# Reshaping a minibinder against the acetylase RimI

The starting design was a 73-residue minibinder that laid a short N-terminal strand and two helices against the bacterial ribosomal protein S18 acetylase RimI. All structures and binding outcomes here came from computation, not from measurement.

Target sequence: MENSFSIRPVTPNDMATLKSLILGLAEHERRPQDVTGTEDEMRHWLFDRKIATALFAELDGQPIGYAIYYPVYGSYSARGRVYIEDIYFKPEVRGKGYGTKLLAHICKKALEEGYIGLEWSALDFNTGSIDYYLKLGAEKEKGRTYFDFSKECMEKLIARVSK

Starting binder sequence: RQVYLDPTPEEALEIALGAAARGDRYGYEEMIENVLSPESAARFNPLFAPDITPEERQELVAVLREVAEARMQ

Co-folded model of the target and the binder:
């Protein structure tokens, strides 16, 4: 039997495996403490609320990487794009083009469903990865600042306007 | 988060060579691990020495390409 690379949807029964791969990414980013979600929370948001799609990349049926992505709406275009939250592979399977194959799979699905593009972000210091994205034809977005508004800030604002 | 795309060794080498040529240690190290073992990569640490001349860097980059390409054969 030959080794085979395949891509499949994550199922509700896969939460432990998915979380293990997410922890692998967080360790790579030196932020393992940021992984606070439980398997029950993951199952709820991915399968009850259905706000994102998760895929495994597998070799001979064994998960070796994953992707998570979700749709975003552009008000000026009135069209959908896909935001890629993560693509990650175990270190021992790197250097073989599997990440590019997984991105291509997501591109194919997005185009089949009428989406007009993909977006993602990178940490500024990942200059090698950024150069690779540029070589693939991605363009850096300019002129935007990302803001985060915590639950506490949300609650304070609600209280402020309810007086 | 981060989109880790898994370049082929050939793609990673070209990115690493570009990073090396401009003195970008982080981009070099990120990509060269897909091409060379840590032991083999260590011989190119002088690429990032603060006193390296442009000529010395260019020469080391050429050697790096030769060594890396030989190991990918």
């Amino acid at each position: 039997m030959e080794n085979s690379f395949s891509i499949r949807p994550v199922t509700p029964n896969d939460m432990a495996t998915l979380k293990s791969l997410i922890l692998g990414l967080a360790e790579h980013e030196r932020r393992p403490q940021d992984v606070t979600g439980t398997e029950d929370e993951m199952r709820h948001w991915l399968f009850d609320r259905k706000i994102a799609t998760a895929l495994f990349a597998e070799l001979d049926g064994q998960p070796i990487g994953y992707a998570i992505y979700y749709p975003v709406y552009g008000s000026y275009s009135a069209r959908g794009r896909v935001y890629i939250e993560d693509i990650y592979f175990k270190p021992e399977v790197r250097g073989k083009g599997y990440g590019t194959k997984l991105l291509a799979h997501i591109c194919k699905k997005a185009l089949e469903e009428g989406y007009i593009g993909l977006e993602w972000s990178a940490l500024d210091f990942n200059t090698g990865s950024i150069d690779y994205y540029l070589k693939l034809g991605a363009e850096k977005e300019k002129g935007r600042t990302y803001f985060d508004f915590s639950k506490e800030c949300m609650e304070k604002l609600i209280a402020r306007v309810s007086k | 988060r981060q989109v880790y795309l898994d370049p082929t060794p050939e793609e990673a080498l070209e990115i690493a060579l570009g990073a090396a040529a401009r003195g970008d240690r982080y981009g070099y190290e990120e990509m060269i691990e897909n091409v060379l073992s840590p032991e083999s990569a260590a011989r190119f640490n002088p690429l990032f020495a603060p006193d390296i001349t442009p000529e010395e860097r260019q020469e080391l980059v050429a050697v790096l390409r030769e060594v890396a390409e030989a190991r990918m054969q």

The binder's strand paired with the target's backbone at Ile87, with Val3 and the following loop's Leu5 among hydrophobic target side chains. Its first helix lay against the target's Tyr132, and its second met the target from Phe125 to Ser129. Each round changed three binder residues in the running best, initially this design.

## Round 1: aspartate 6 to glutamate, glutamate 30 to aspartate, methionine 31 to lysine

This variant was predicted to bind more weakly and could not be placed reliably. The loop's Asp6 had hydrogen-bonded to the backbone of target Gly95, and the second helix's Glu30 to target Gly128 and Ser129. Changing their lengths may have spoiled that geometry, while Lys31 brought charge where methionine had touched Gly128.

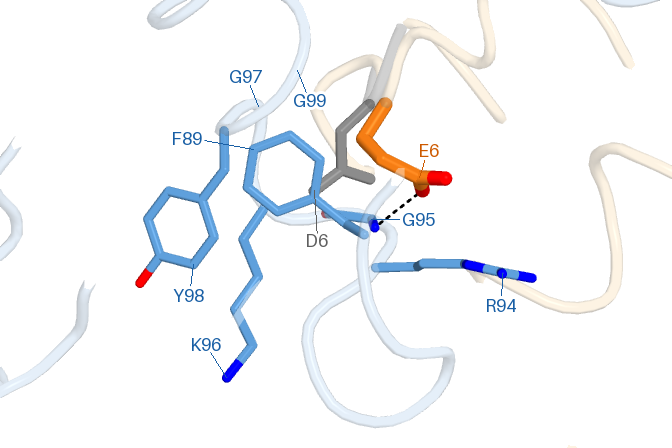
Aspartate 6 to glutamate near target Arg94, Gly95 and Gly97, with the old side chain gray, the new one orange and target residues blue. Here and below, any dashes link polar atoms that lie close in one sampled model; the text counts only contacts that most of the models share.

## Round 2: tyrosine 4 to leucine, leucine 5 to lysine, glutamate 30 to aspartate

The result was a predicted loss, with no dependable binding mode. Leu5 had nestled against the target's Leu103, Tyr132 and Tyr133, probably poor surroundings for a charge. The strand also gave up the Tyr4 ring beside target Arg94, and Glu30 was again shortened.

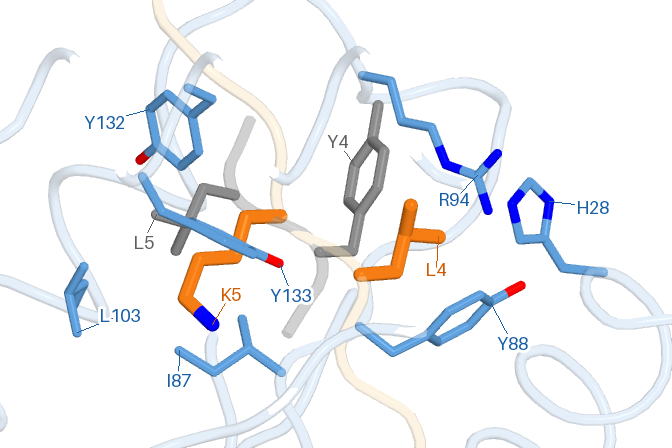
Tyrosine 4 to leucine and leucine 5 to lysine, with target Ile87, Arg94, Leu103 and Tyr133.

## Round 3: valine 3 to isoleucine, aspartate 24 to glutamate, glutamate 30 to glutamine

These conservative mutations underperformed in silico and left the docking uncertain. Val3 had fitted among target Ile84, Ile87 and Trp120, perhaps without room for another carbon. Lengthening the loop's Asp24 could have disturbed its hydrogen bond to target Thr127, and Gln30 lacked glutamate's charge.

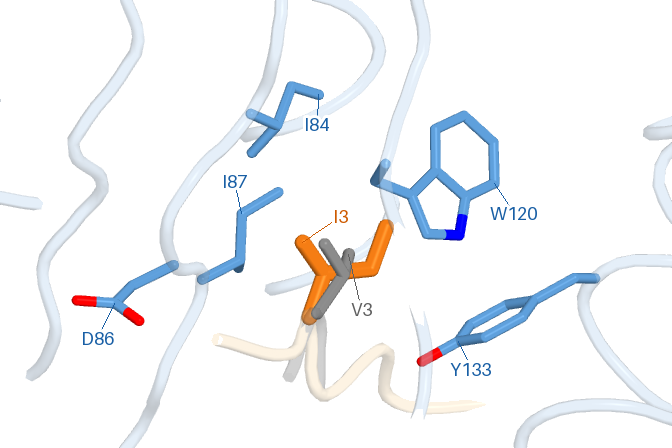
Valine 3 to isoleucine among target Ile84, Ile87 and Trp120.

## Round 4: leucine 5 to proline, glutamate 11 to lysine, glutamate 30 to aspartate

The variant came out behind in the prediction, without a trustworthy complex. Proline removed leucine's hydrophobic reach and a backbone NH, while lysine reversed the charge of Glu11, a first-helix residue hydrogen-bonded to target Tyr132. Asp30 had now appeared in three losses, though never alone.

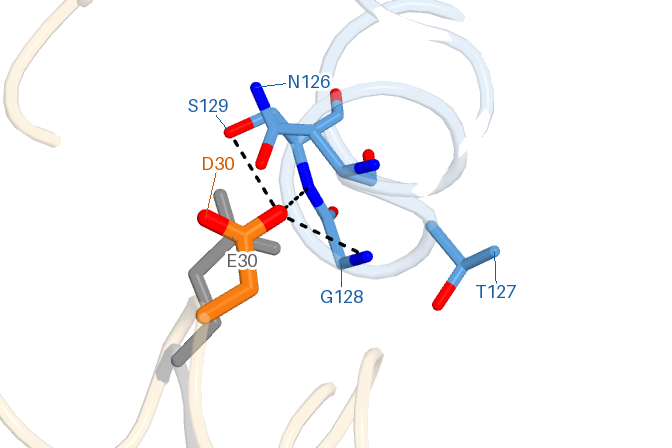
Glutamate 30 to aspartate beside target Asn126, Gly128 and Ser129.

## Round 5: proline 7 to serine, proline 9 to aspartate, asparagine 34 to threonine

This set was predicted to diminish binding, and no clear placement emerged. Pro7 in the loop had rested against target Tyr132, and Pro9 in the first helix against target Gly95, so replacing both may have cost rigidity as well as contact. Asn34, in the second helix, had only grazed the target.

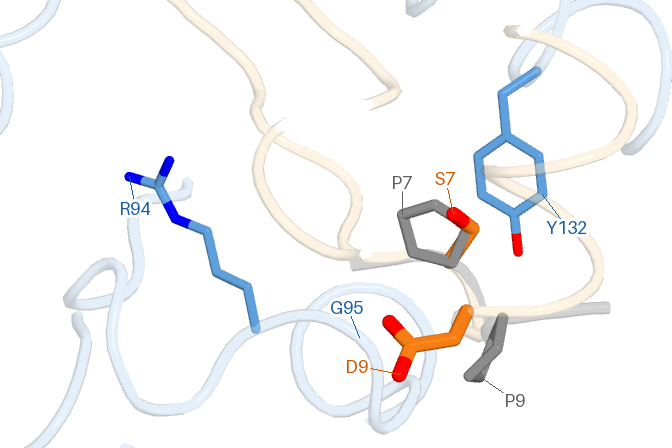
Proline 7 to serine and proline 9 to aspartate, with target Arg94, Gly95 and Tyr132.

## Round 6: valine 3 to proline, tyrosine 4 to arginine, glutamate 11 to alanine

The prediction was again for weaker binding, with the orientation unresolved. Proline tends to disrupt strands, and this one sat where Val3's backbone had bonded to target Tyr133. Arg4 risked repulsion from target Arg94, and Ala11 could not keep the hydrogen bond to Tyr132.

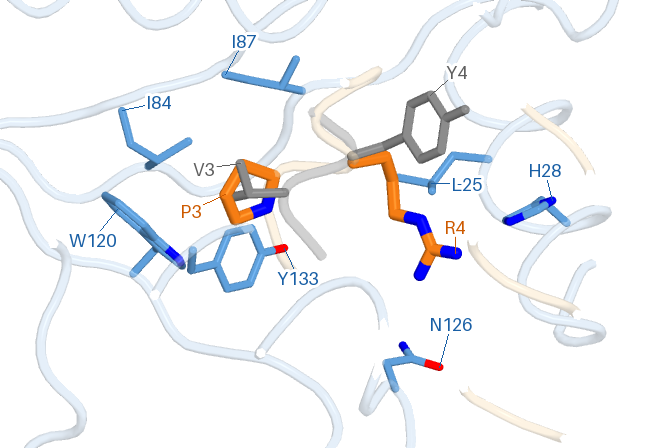
Valine 3 to proline and tyrosine 4 to arginine, with target His28, Ile87 and Trp120.

## Round 7: proline 9 to lysine, methionine 31 to glutamine, asparagine 34 to tyrosine

A predicted loss followed, with no convincing fit. Lys9 replaced the proline touching target Gly95, Gln31 put a polar group where methionine had covered target Gly128, and Tyr34 added bulk near target Arg94. Those modest earlier contacts did not single out a cause.

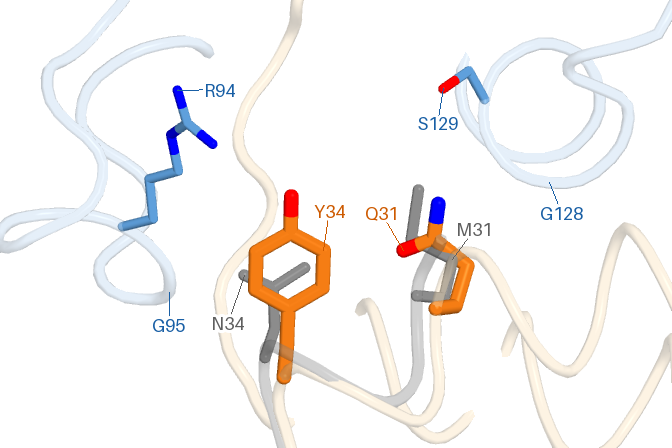
Methionine 31 to glutamine and asparagine 34 to tyrosine, with target Arg94, Gly95 and Gly128.

## Round 8: glutamine 2 to aspartate, aspartate 6 to tyrosine, glutamate 30 to leucine

Predicted binding was about unchanged, so the starting design remained the running best. Tyr6 reached target His28, Tyr88 and Phe89, none of which aspartate had contacted, and hydrogen-bonded to His28. The strand's Asp2 traded a hydrogen bond to target Asn126 for bonds to the backbone of Glu85, Ile87 and Leu123, but lay near the like-charged Glu29. Leu30 lost glutamate's hydrogen bonds and touched only target Ser129. Gains and losses plausibly cancelled.

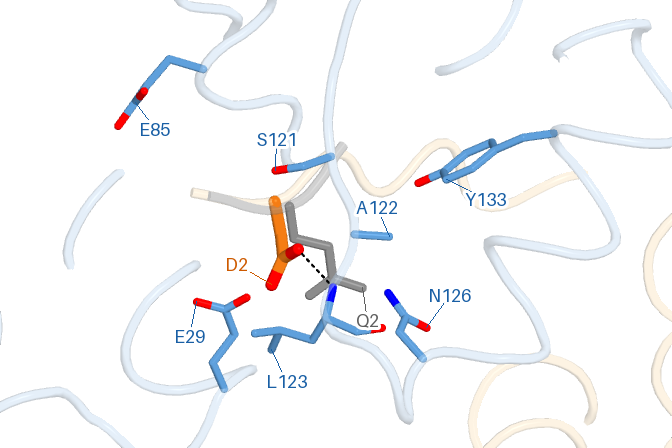
Glutamine 2 to aspartate near target Glu29, Glu85, Leu123 and Asn126.

## Round 9: glutamate 11 to tyrosine, isoleucine 15 to arginine, aspartate 24 to histidine

This combination underperformed in silico and yielded no reliable structure of the complex. Ile15, in the first helix, had lain against target Gly128, Tyr132 and Lys135, where arginine might have met repulsion from the lysine. The other mutations replaced the acids bonded to target Tyr132 and Thr127.

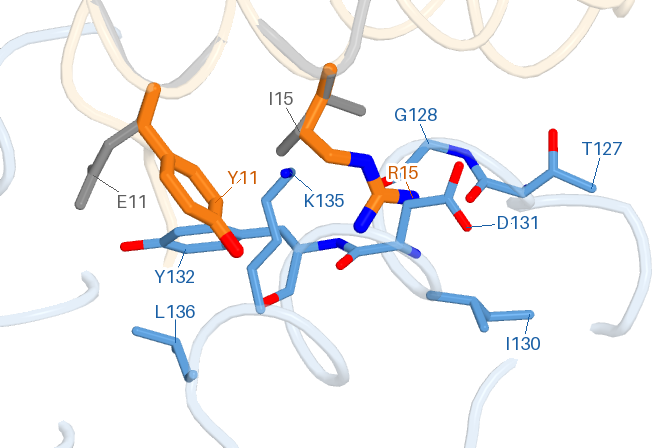
Isoleucine 15 to arginine and glutamate 11 to tyrosine, laid onto the earlier design's pose beside target Tyr132 and Lys135.

## Round 10: arginine 1 to leucine, tyrosine 4 to leucine, proline 7 to glutamate

The variant was predicted to bind more weakly, and its position was ill defined. Removing the terminal Arg1 should have relieved repulsion from target Arg31. Any benefit was perhaps outweighed by losing the Tyr4 ring and Pro7's contact with target Tyr132.

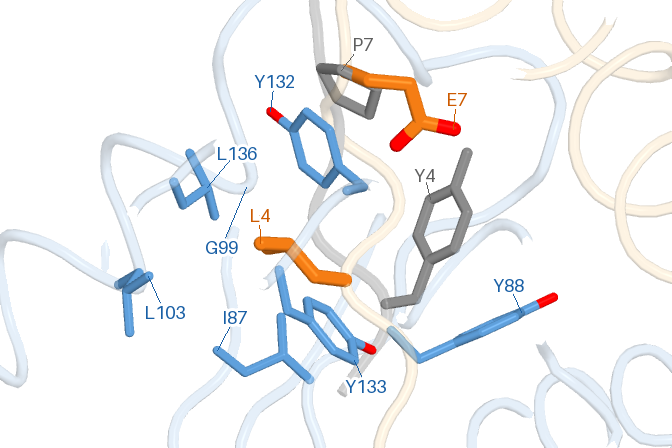
Tyrosine 4 to leucine and proline 7 to glutamate, with target Ile87, Tyr88 and Tyr132.

## Round 11: tyrosine 4 to histidine, aspartate 6 to tryptophan, tyrosine 26 to aspartate

These mutations brought a large predicted gain and became the running best. Trp6 gave up aspartate's hydrogen bonds but spread across target His28, Tyr88, Phe89 and Arg94, as Tyr6 had, suggesting a patch suited to a broad ring. His4 kept the strand pairing with target Ile87 while exchanging contact with Arg94 for contact with His28 and a hydrogen bond to Glu29. The binder's first two residues also gained bonds to target Glu85, Asp86 and Leu123. Asp26, in the second helix, merely brushed target Phe125, which tyrosine had leaned against. The first two mutations looked the likelier contributors, though neither was tested alone.

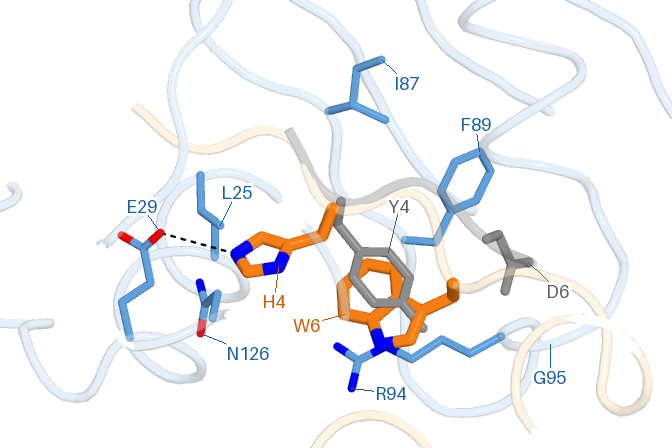
Aspartate 6 to tryptophan and tyrosine 4 to histidine, with target Glu29, Ile87, Phe89 and Arg94.

## Round 12: leucine 5 to phenylalanine, isoleucine 15 to glutamate, asparagine 34 to proline

The variant fell far behind the new running best in the prediction and had no credible docking. Leu5 had been enclosed by target Ile87, Gly99, Leu103, Tyr132 and Tyr133, possibly too closely for a ring. Glu15 charged a nonpolar contact, and Pro34 could have bent the second helix.

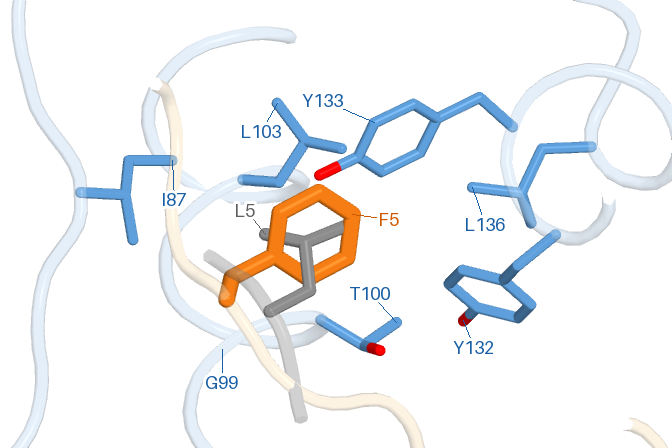
Leucine 5 to phenylalanine among target Ile87, Leu103, Tyr132 and Tyr133.

## Round 13: valine 3 to phenylalanine, leucine 5 to phenylalanine, glutamate 30 to leucine

Binding was predicted to be much weaker, with no settled arrangement. Val3 and Leu5 had both touched target Ile87 and Tyr133, so enlarging them together probably overfilled a shared space. Leu30 again removed the side chain bonded to target Gly128 and Ser129.

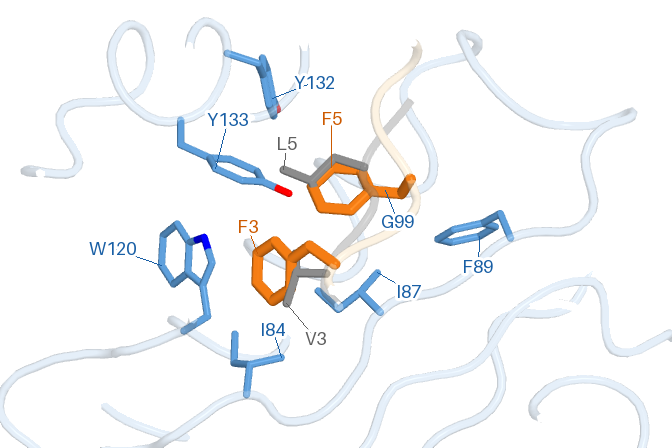
Valine 3 and leucine 5 each to phenylalanine, with target Ile87, Trp120 and Tyr133.

## Round 14: arginine 1 to methionine, leucine 5 to isoleucine, arginine 22 to methionine

This was a large predicted loss. Met22, in the first helix, abandoned arginine's salt bridge to target Asp131 and made no lasting contact, while Met1 lost the backbone hydrogen bond to target Asp86. Ile5 kept all of leucine's neighbours and added target Thr100. The lost polar contacts offered the clearer explanation, although a poorer fit of isoleucine could not be excluded.

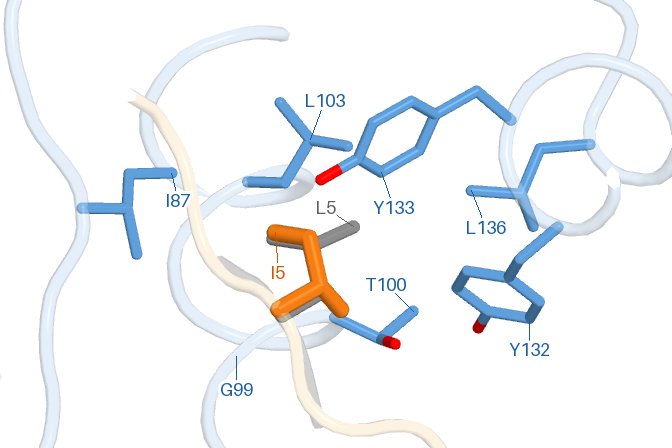
Leucine 5 to isoleucine among target Ile87, Thr100, Leu103 and Tyr133.

## Round 15: arginine 1 to glutamine, histidine 4 to phenylalanine, glycine 18 to threonine

The variant outperformed the running best in silico and replaced it. Phe4 lost histidine's hydrogen bond to target Glu29 but kept His28 and the Ile87 pairing and reached Leu25, suggesting that nonpolar ring contact could compensate. Gln1 retained the backbone bond to target Asp86 and added one to Glu85. Position 18, in the first helix, made no persistent target contact before or after, so any effect was presumably indirect.

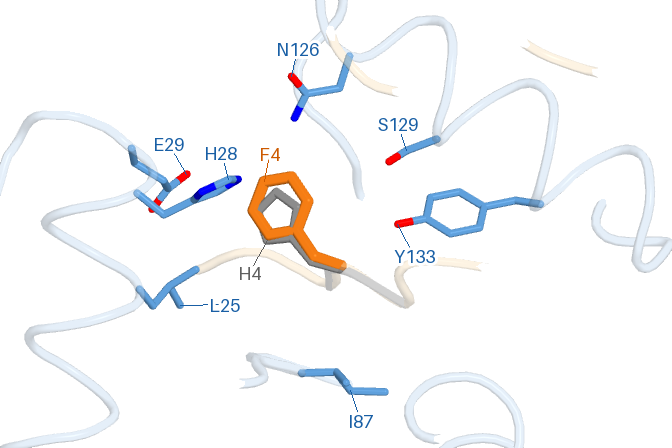
Histidine 4 to phenylalanine beside target Leu25, His28, Glu29 and Ile87.

## Round 16: proline 9 to lysine, methionine 31 to phenylalanine, asparagine 34 to leucine

These mutations were predicted to boost binding and were carried forward. Lys9, which has the backbone NH that proline lacks, formed a backbone hydrogen bond with target Gly95. Phe31 covered target Ser129 as well as Gly128, and Leu34 settled against Arg94, which asparagine had only skimmed. Leu5 also gained a backbone bond to target Gly99. Lys9 had been part of round 7's loss, so its companions or the altered background probably mattered.

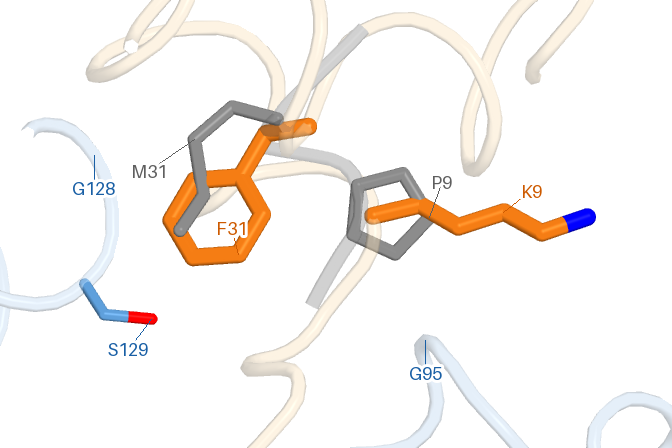
Methionine 31 to phenylalanine and proline 9 to lysine, with target Gly95, Gly128 and Ser129.

## Round 17: glutamine 1 to threonine, glutamate 11 to aspartate, phenylalanine 31 to tyrosine

The variant came out about level in the prediction and was not kept. Thr1 added hydrogen bonds to target Glu29 and Glu85, Asp11 stayed against Tyr132 and formed a salt bridge with Lys135, and Tyr31 exchanged Ser129 for Tyr132. The new polar contacts brought no evident net benefit, and the structure did not show why.

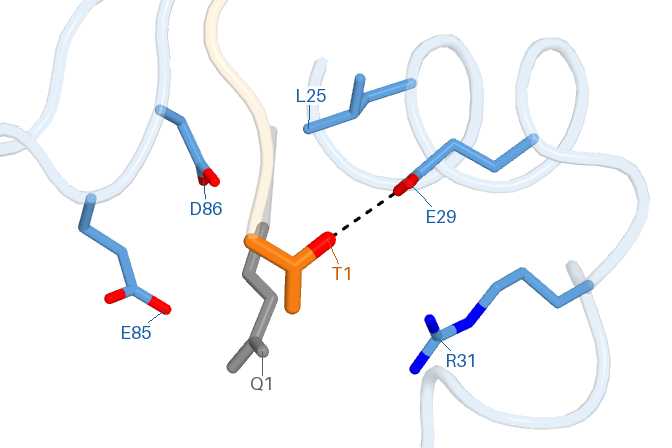
Glutamine 1 to threonine near target Glu29, Glu85 and Asp86.

## What RimI asks of a binder

The best design overall came from round 16 and also carried the mutations of rounds 11 and 15, with Phe4 superseding His4. It was predicted to bind far more tightly than the start, through a confidently modelled interface.

Final binder sequence: QQVFLWPTKEEALEIALTAAARGDRDGYEEFIELVLSPESAARFNPLFAPDITPEERQELVAVLREVAEARMQ

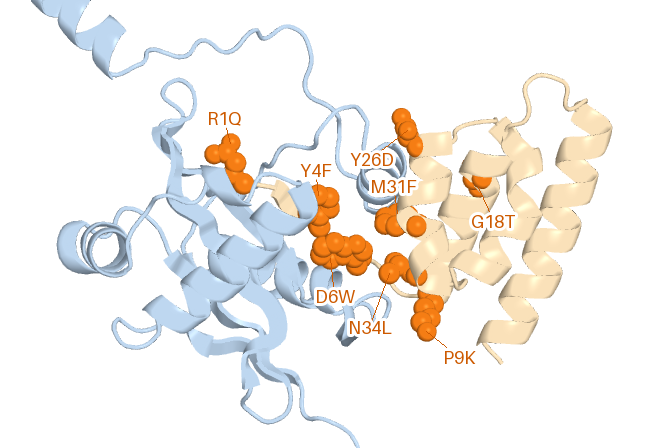
The final complex, with the target pale blue, the binder pale orange and side chains differing from the start as orange spheres.

Because mutations always came in threes, preferences at single positions remained inferences. The predictions favored a binder strand paired with the target from Glu85 to Ile87, with compact aliphatic residues, Val3 and Leu5, in the hydrophobic space around target Ile87 and Tyr133. Alternating with them, they favored aromatic rings: phenylalanine at position 4 against target Leu25 and His28, and tryptophan at position 6 across His28, Tyr88, Phe89 and Arg94.

Further along the binder, the favored designs kept Pro7, an acid at position 11 and Ile15 against target Tyr132, with Arg22 paired to Asp131 and Asp24 bonded to Thr127. Glu30 bonded to target Gly128 and Ser129, and although one variant replaced it without predicted loss, none improved without it. Nonpolar Phe31 and Leu34, together with Lys9's backbone bond, completed the interface.

The predictions argued against bulk or proline at binder positions 3 and 5, charge at 5 or 15, nonaromatic residues at 4, and shortening Glu30 or giving up the Arg22 salt bridge.